Engineer: The target is a bacterial Fe2OG dioxygenase domain-containing protein: MQTPAIYLKPDFLPASDELFKRLKKEVIWDERMRARKTASFGVAYDYSQISYAETEMPEFLQVICKDIENELGFLPNNCLLNFYLDGHSSMGFHSDSTDELAEGSGVAIVSLGSLRHIAYRSKEDKNQEYFYPLPAGGLLYMSASIQEEWLHAIPKEPGAGERISLTFRKIVKKA

The starting nanobody, numbered sequentially along its chain, is: QVQLQESGGGLVQAGGSLRLSCAASGNIRRLALMGWYRQAPGKEREFVAAISRSGSTNYADSVKGRFTISRDNAKNTVYLQMNSLKPEDTAVYYCASGAYTYWGQGTQVTVSS

Predicted starting complex, target first:
Amino acid sequence: MQTPAIYLKPDFLPASDELFKRLKKEVIWDERMRARKTASFGVAYDYSQISYAETEMPEFLQVICKDIENELGFLPNNCLLNFYLDGHSSMGFHSDSTDELAEGSGVAIVSLGSLRHIAYRSKEDKNQEYFYPLPAGGLLYMSASIQEEWLHAIPKEPGAGERISLTFRKIVKKA
Amino acid sequence: QVQLQESGGGLVQAGGSLRLSCAASGNIRRLALMGWYRQAPGKEREFVAAISRSGSTNYADSVKGRFTISRDNAKNTVYLQMNSLKPEDTAVYYCASGAYTYWGQGTQVTVSS
Repeated sequence: MQTPAIYLKPDFLPASDELFKRLKKEVIWDERMRARKTASFGVAYDYSQISYAETEMPEFLQVICKDIENELGFLPNNCLLNFYLDGHSSMGFHSDSTDELAEGSGVAIVSLGSLRHIAYRSKEDKNQEYFYPLPAGGLLYMSASIQEEWLHAIPKEPGAGERISLTFRKIVKKA
Repeated sequence: QVQLQESGGGLVQAGGSLRLSCAASGNIRRLALMGWYRQAPGKEREFVAAISRSGSTNYADSVKGRFTISRDNAKNTVYLQMNSLKPEDTAVYYCASGAYTYWGQGTQVTVSS
């Protein structure tokens, strides 16, 4: 195993600072997780044993969904927000479930605010780790197949400021 | 829903060049992000290069400066220009689309020393 199969576009969302300020002020954050605050928009989605009910996707997120479709070829219908208050706020190593993802899609992450890094660790060789920057306005895509071979995390990063991630998925509900 | 056909592989001496092509057909909406992967004998498949519909590109560190990915949207075709080839570039090269969901059958590239 050499490297995780990702796609990075660091200049994806211009004027990301205004969106960051808006979301920080306007979102009603769920505080049930200790490490970070969350919110969800769009089709209902369960994450980390927390259920998020269906909520209307705001127009400004719908615009980003269309930009993601242009770049990646799938139109997201869910956005899970994570608000990291500082560098001690983190997301531990895990893999996402792919059971509810539409065929031909994966996970698209748009970052706002402070620079952080995403870490990938091989499930087969835990000494194989890779780190990638998540700058403000940047897009990171990871395919569904990554979840089989890699764990990923947002490690603690002393000195980092506030960050909001916008994690976009195309969810297909089971009938 | 998408069919991908690679071509342009072959045998080449170290220092040489090859240009791979990937012709796509079927559900063209799935052709936004396209890329190349390769698999050497006894190794797992690894990322080589990607290009989005807007023309933004990504390269593996091992090929930066030597390989160039490009696309012709009118022909639904993606290219990989491979220069300064090394024996370690020997692999089957696969085209991928649909956010890396659909894959071609691969084309062999062999670089002799």

Where does it sit?

Analyst: Against target strand residues Y7 to K9 and Y141, with helix residues E71 and L72 and loop residues E103 and G104 alongside. All three CDRs take part. Every structure and binding effect here is computed, not measured. Each mutant is compared with the baseline, the best design so far.

Engineer: Is R53→L, in CDR2, worse at binding than the baseline?

Analyst: Yes, it is predicted to be worse. The arginine only grazes target E69, N70 and E71, yet with leucine no reliable pose emerges. Its positive charge may suit that acidic patch.

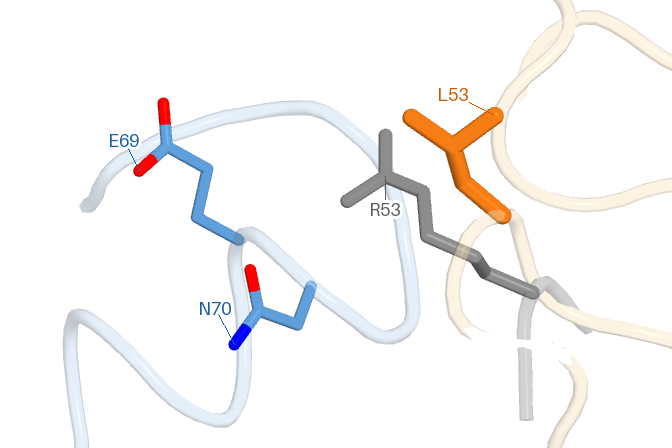
R53→L near target E69 and N70, with the old side chain gray, the new one orange and target residues blue. Each close-up shows one of several predicted models, with close polar atoms joined by dashes; a bond that most other predictions lack is treated as absent in the text.

Engineer: Does S56→D lose affinity?

Analyst: Yes, predicted affinity falls. This CDR2 serine hydrogen-bonds to target K9 and rests against it. Aspartate might seem a natural partner for lysine, but the pose becomes uncertain, perhaps because target E71 is also nearby.

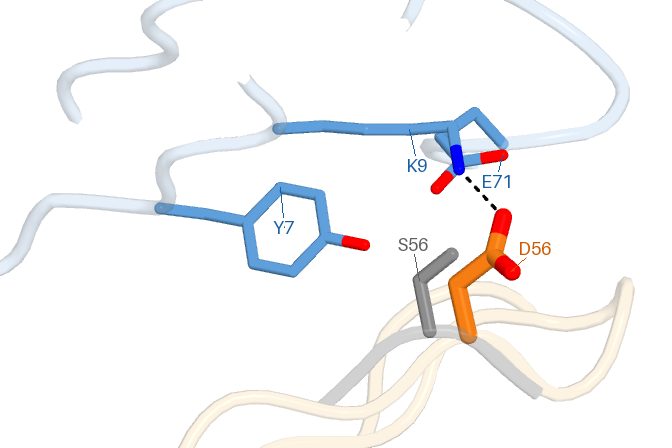
S56→D with target Y7, K9 and E71.

Engineer: Would R53→I compromise the binder's hold?

Analyst: Yes, the modelled hold weakens. The light contact with target E69 to E71 again gives way to an uncertain pose. Two hydrophobic replacements now suggest that this spot prefers a polar or positive side chain.

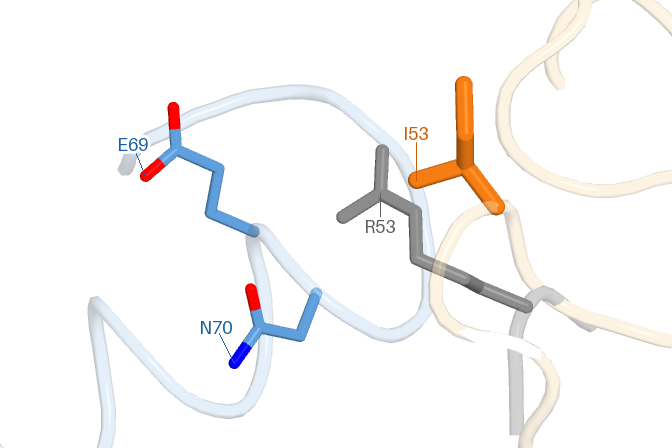
R53→I beside target E69 and N70.

Engineer: If the baseline acquires L33→A/G98→W/Y102→G, which way does binding move?

Analyst: Downward, most likely. L33 in CDR1 lies against target Y7, L72 and Y141, while CDR3's G98 and Y102 skim target G104 and E103 respectively. The mutant has no dependable pose, and the three effects can't be separated.

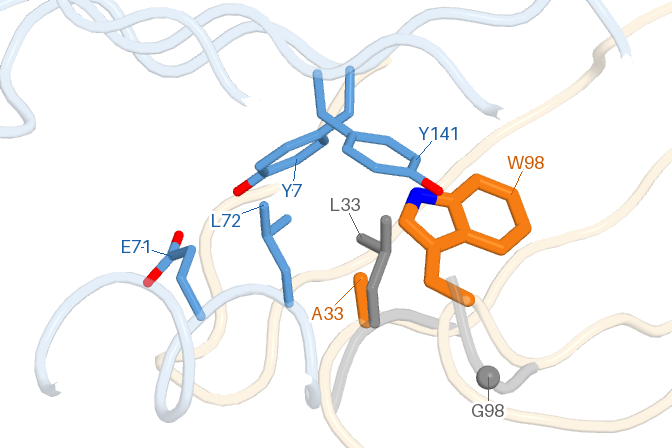
L33→A and G98→W laid onto the earlier pose, with target Y7, E71, L72 and Y141.

Engineer: What does L33→G alone do to affinity?

Analyst: It lowers predicted affinity and leaves the placement unresolved. Glycine removes the side chain that bridges target Y7, L72 and Y141, probably leaving a hydrophobic gap.

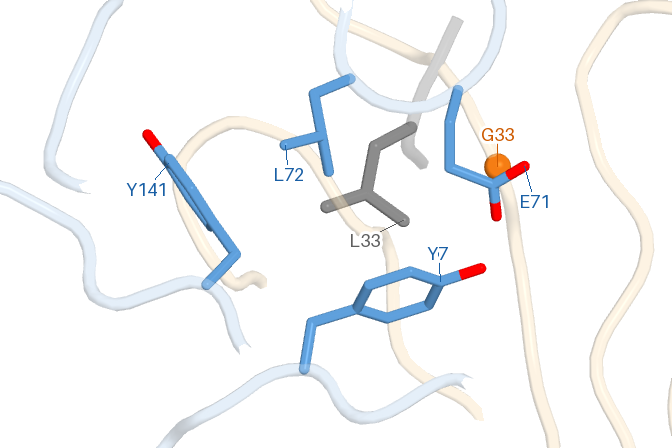
L33→G with target Y7, E71, L72 and Y141.

Engineer: Is N58→W predicted to bind more strongly?

Analyst: Yes, it appears to. The CDR2 asparagine touches target Y7 and hydrogen-bonds to the backbone of L8. Tryptophan gives up that bond but covers target I6, Y7, L8 and Y132, and the broader nonpolar contact plausibly pays for it. Binder R53 and Y100 also gain hydrogen bonds to the target backbone. This becomes the baseline.

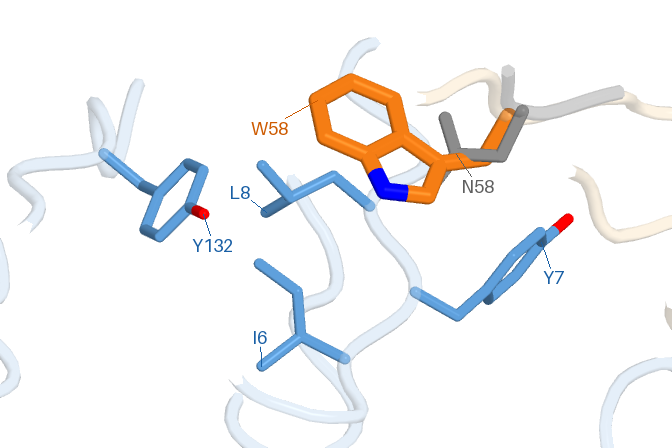
N58→W with target I6, Y7, L8 and Y132.

Engineer: Is A99→G, in CDR3, worse at binding?

Analyst: No, it is predicted to be better, so it stays. The backbone hydrogen bond to target Y141 survives, though alanine's packing there goes. Binder A50 and S52 settle against target Y7, and binder E44 leaves the like-charged target E124, while binder R29 loses a salt bridge to target E69. The gain may come from this resettling.

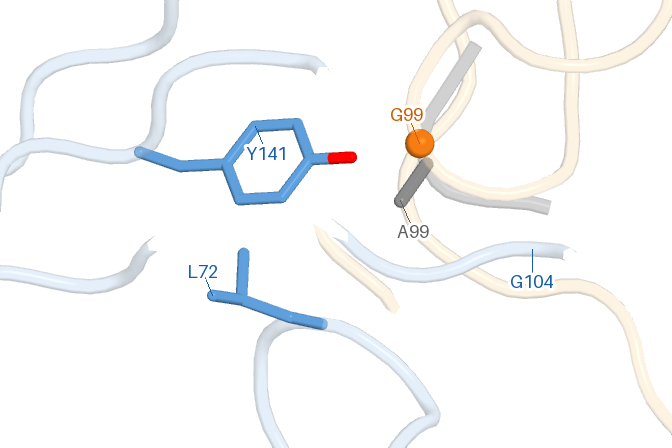
A99→G with target L72, G104 and Y141.

Engineer: Does L33→I/G98→W/G99→F lose affinity?

Analyst: Yes, the predicted loss is large. The baseline has L33 on the hydrophobic patch, G98 brushing target G104 and G99 bonded to target Y141, whereas the mutant finds no convincing pose. Two aromatics may crowd CDR3, but the isoleucine could also contribute.

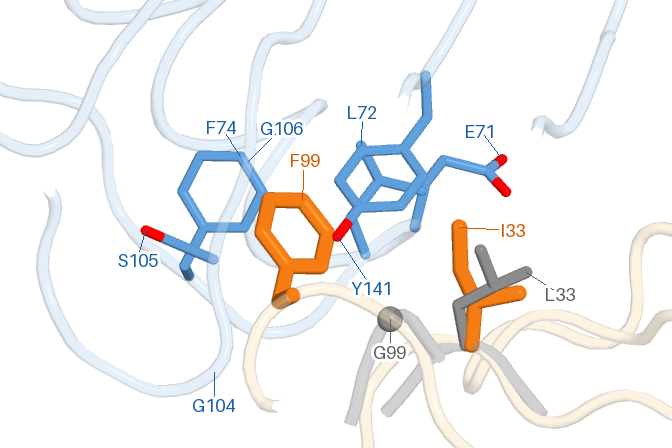
L33→I and G99→F laid onto the earlier pose, with target E71, L72, F74, G104 to G106 and Y141.

Engineer: Would R30→L compromise the hold?

Analyst: Unlikely; the modelled hold tightens, and the mutation is kept. This CDR1 arginine has no stable partner in the baseline, and leucine only brushes target E103 and G104. Binder S52 gains a hydrogen bond to target Y7 and binder Y100 meets target Y141, but other contacts go, so the cause is unclear.

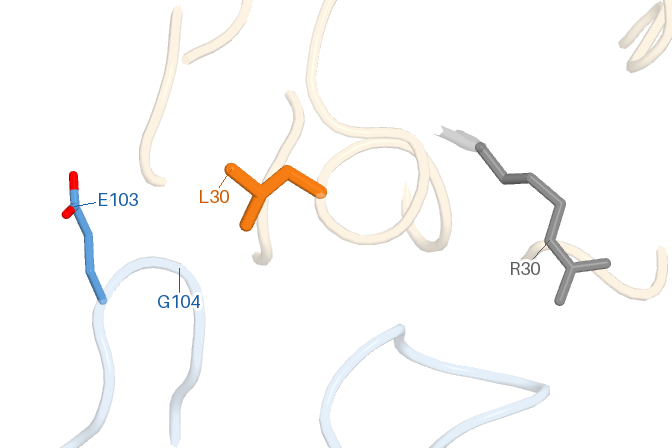
R30→L near target E103 and G104, with the old binder laid onto the new pose.

Engineer: If the baseline acquires T101→D, where does binding go?

Analyst: Downward, most likely. The CDR3 threonine hardly reaches target G104, while aspartate hydrogen-bonds to its backbone. That bond may not repay the cost of placing a negative charge near target E103.

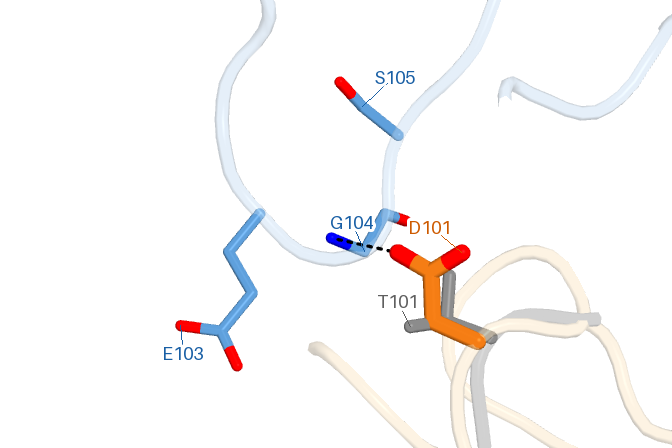
T101→D with target E103, G104 and S105.

Engineer: What does Y100→W do to affinity?

Analyst: Nothing meaningful; predicted affinity holds steady. Both CDR3 aromatics lie against target A5, I6 and S143 and hydrogen-bond to the I6 backbone. Tryptophan loses target Y141 and reaches nothing new, so the baseline keeps tyrosine.

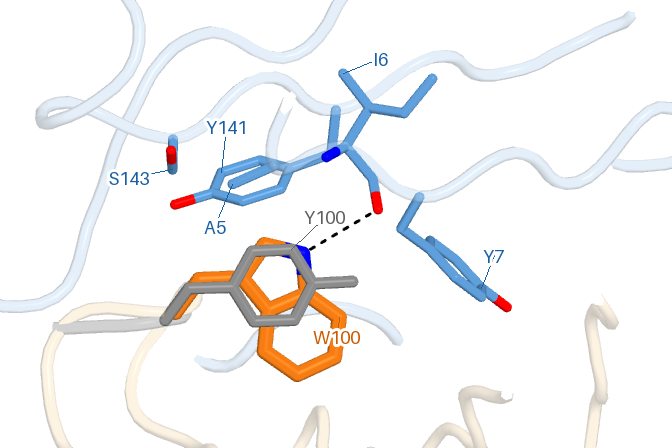
Y100→W with target A5, I6, Y7, Y141 and S143.

Engineer: Is W58→M/G99→M/Y100→A predicted to bind more strongly?

Analyst: Yes, far more strongly, and all three carry forward. M58 keeps only target Y7 and L8. M99 spreads across target A5, I6, Y7 and Y141, and its backbone bonds to S143, while A100 largely vacates that surface. Framework residues Y37, E44 and R45 now meet target M1. Flexible methionine may fill the space better from position 99 than tyrosine does from 100, though no mutation is isolated.

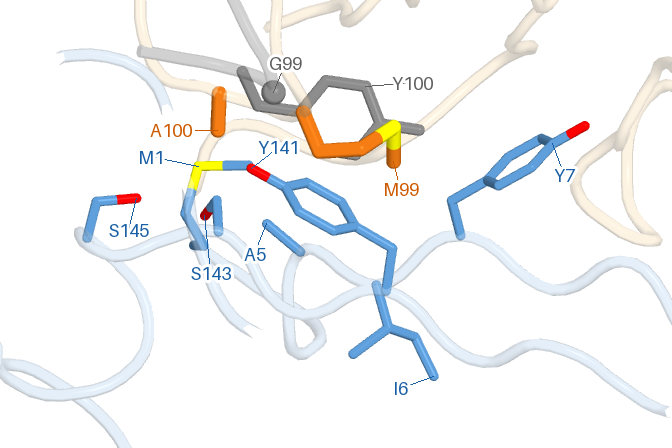
G99→M and Y100→A with target M1, A5 to Y7, Y141, S143 and S145, the old binder laid onto the new pose.

Engineer: Is L30→I/A32→L/G98→S worse at binding?

Analyst: Yes, far worse in the prediction. I30 loses leucine's contact with target G104, L32 extends from target L72 to G73, and S98 makes only glancing contacts, as glycine does. Binder E44 and R45 stop packing against target M1. The added bulk may disturb the overall fit.

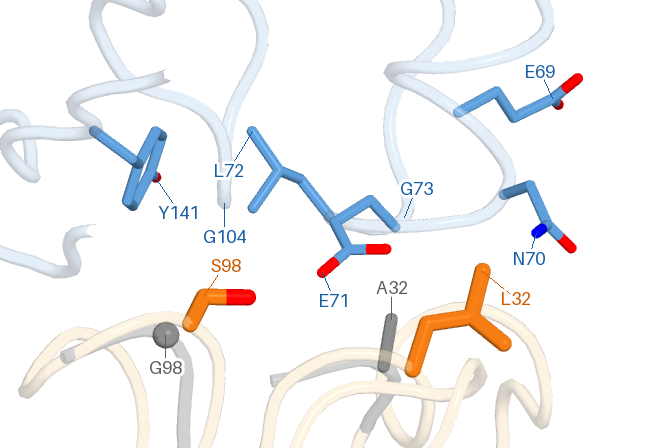
A32→L and G98→S with target E69 to G73, G104 and Y141.

Engineer: Does G98→L lose affinity?

Analyst: Yes, by the prediction it does. Glycine skims target Y141 and S143, and leucine adds only faint contact with A5 to Y7. The pose shifts, and binder Y37 and R45 leave target M1, suggesting little room for a side chain here.

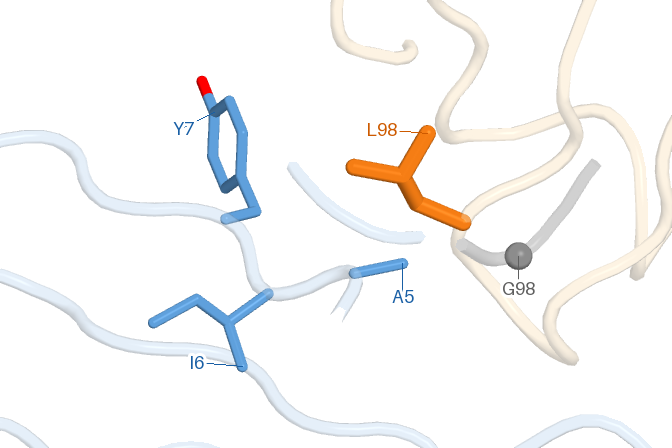
G98→L with target A5, I6 and Y7.

Engineer: Would L30→Y/S52→N/S56→H compromise the hold?

Analyst: Yes, likely by a wide margin. Y30 adds a hydrogen bond to the target E103 backbone, and N52 bonds to target Y7 as well as E71. H56 trades serine's bond with target K9 for one to the L8 backbone. However, binder Y37, E44 and R45 all lose target M1, which may outweigh the local gains.

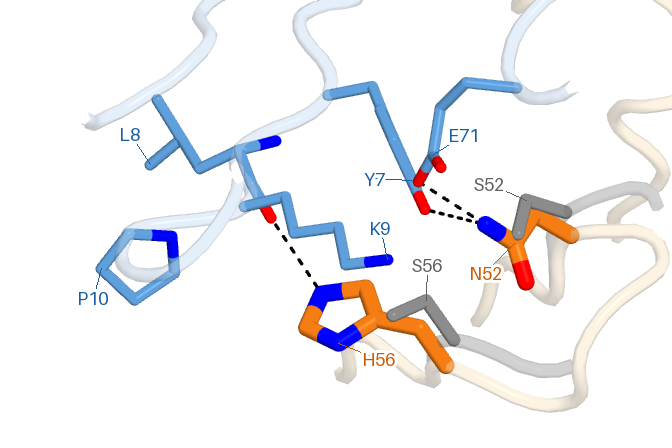
S52→N and S56→H with target Y7 to P10 and E71.

Engineer: If the baseline acquires A50→G, which way does binding move?

Analyst: Sharply downward, most likely. This CDR2 alanine rests its methyl group on target Y7, and glycine keeps no lasting contact. Binder Y102 also leaves target G104. The methyl probably completes a snug fit, and glycine may loosen the backbone too.

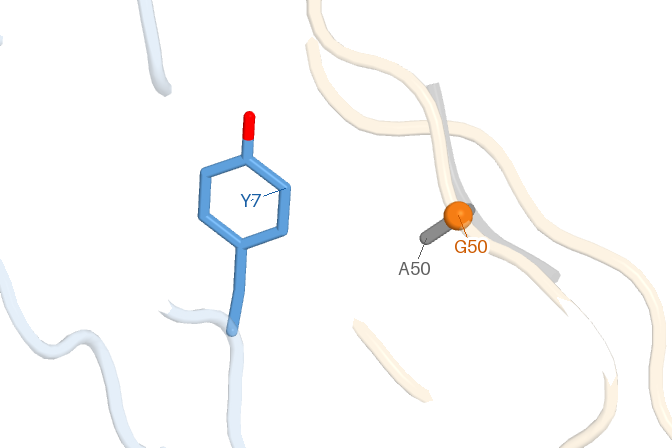
A50→G beside target Y7.

Engineer: What does S52→G/M58→N/M99→G do to affinity?

Analyst: It greatly lowers predicted affinity. G52 loses target E71 and bonds to Y7 through its backbone. N58 swaps packing on target L8 for a backbone hydrogen bond. G99 keeps the bond to target S143 but abandons A5 to Y7 and Y141, and binder Y37, E44 and R45 let go of target M1. Lost nonpolar contact is a plausible cause, though the mutations can't be weighed separately.

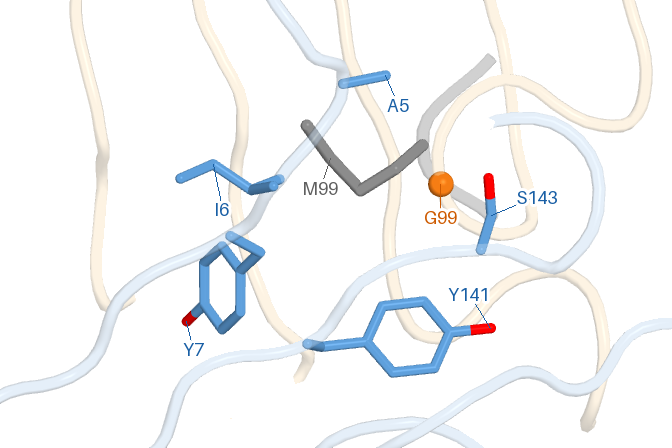
M99→G with target A5, I6, Y7, Y141 and S143.

Engineer: Which design comes out best overall?

Analyst: The one carrying R30→L/N58→M/A99→M/Y100→A relative to the start. It is predicted to bind far better, with a confidently modelled interface: QVQLQESGGGLVQAGGSLRLSCAASGNIRLLALMGWYRQAPGKEREFVAAISRSGSTMYADSVKGRFTISRDNAKNTVYLQMNSLKPEDTAVYYCASGMATYWGQGTQVTVSS

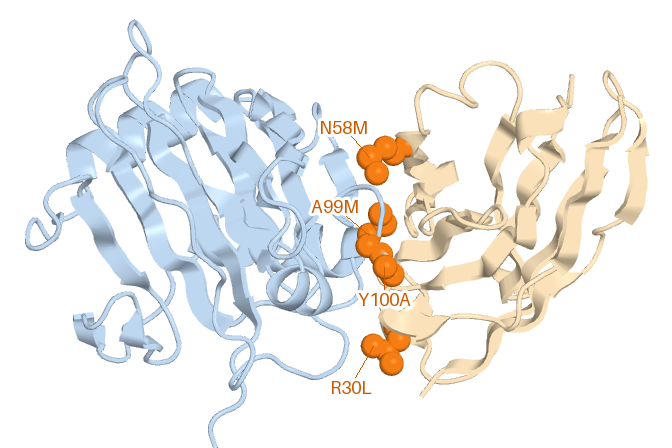
The final complex, with the target pale blue, the binder pale orange and side chains that differ from the start as orange spheres.

Engineer: So what does this target want from a binder?

Analyst: The predictions favor nonpolar cover over target Y7, Y141 and their neighbors, supplied by binder L33, A50, M58 and M99, the last paired with a small A100. They favor a polar CDR2 edge, with binder S52 and S54 bonding to target E71, S56 to target K9, and R53 beside the acidic helix. Binder L30 suits the spot by target G104, and the best design also holds target M1 with framework Y37, E44, R45 and W103.

On the binder, they disfavor glycine at 33 or 50, aliphatic replacements at 53, aspartate at 56 or 101, and bulk at 98. An extra hydrogen bond is no guarantee of better predicted binding, especially when packing elsewhere is lost.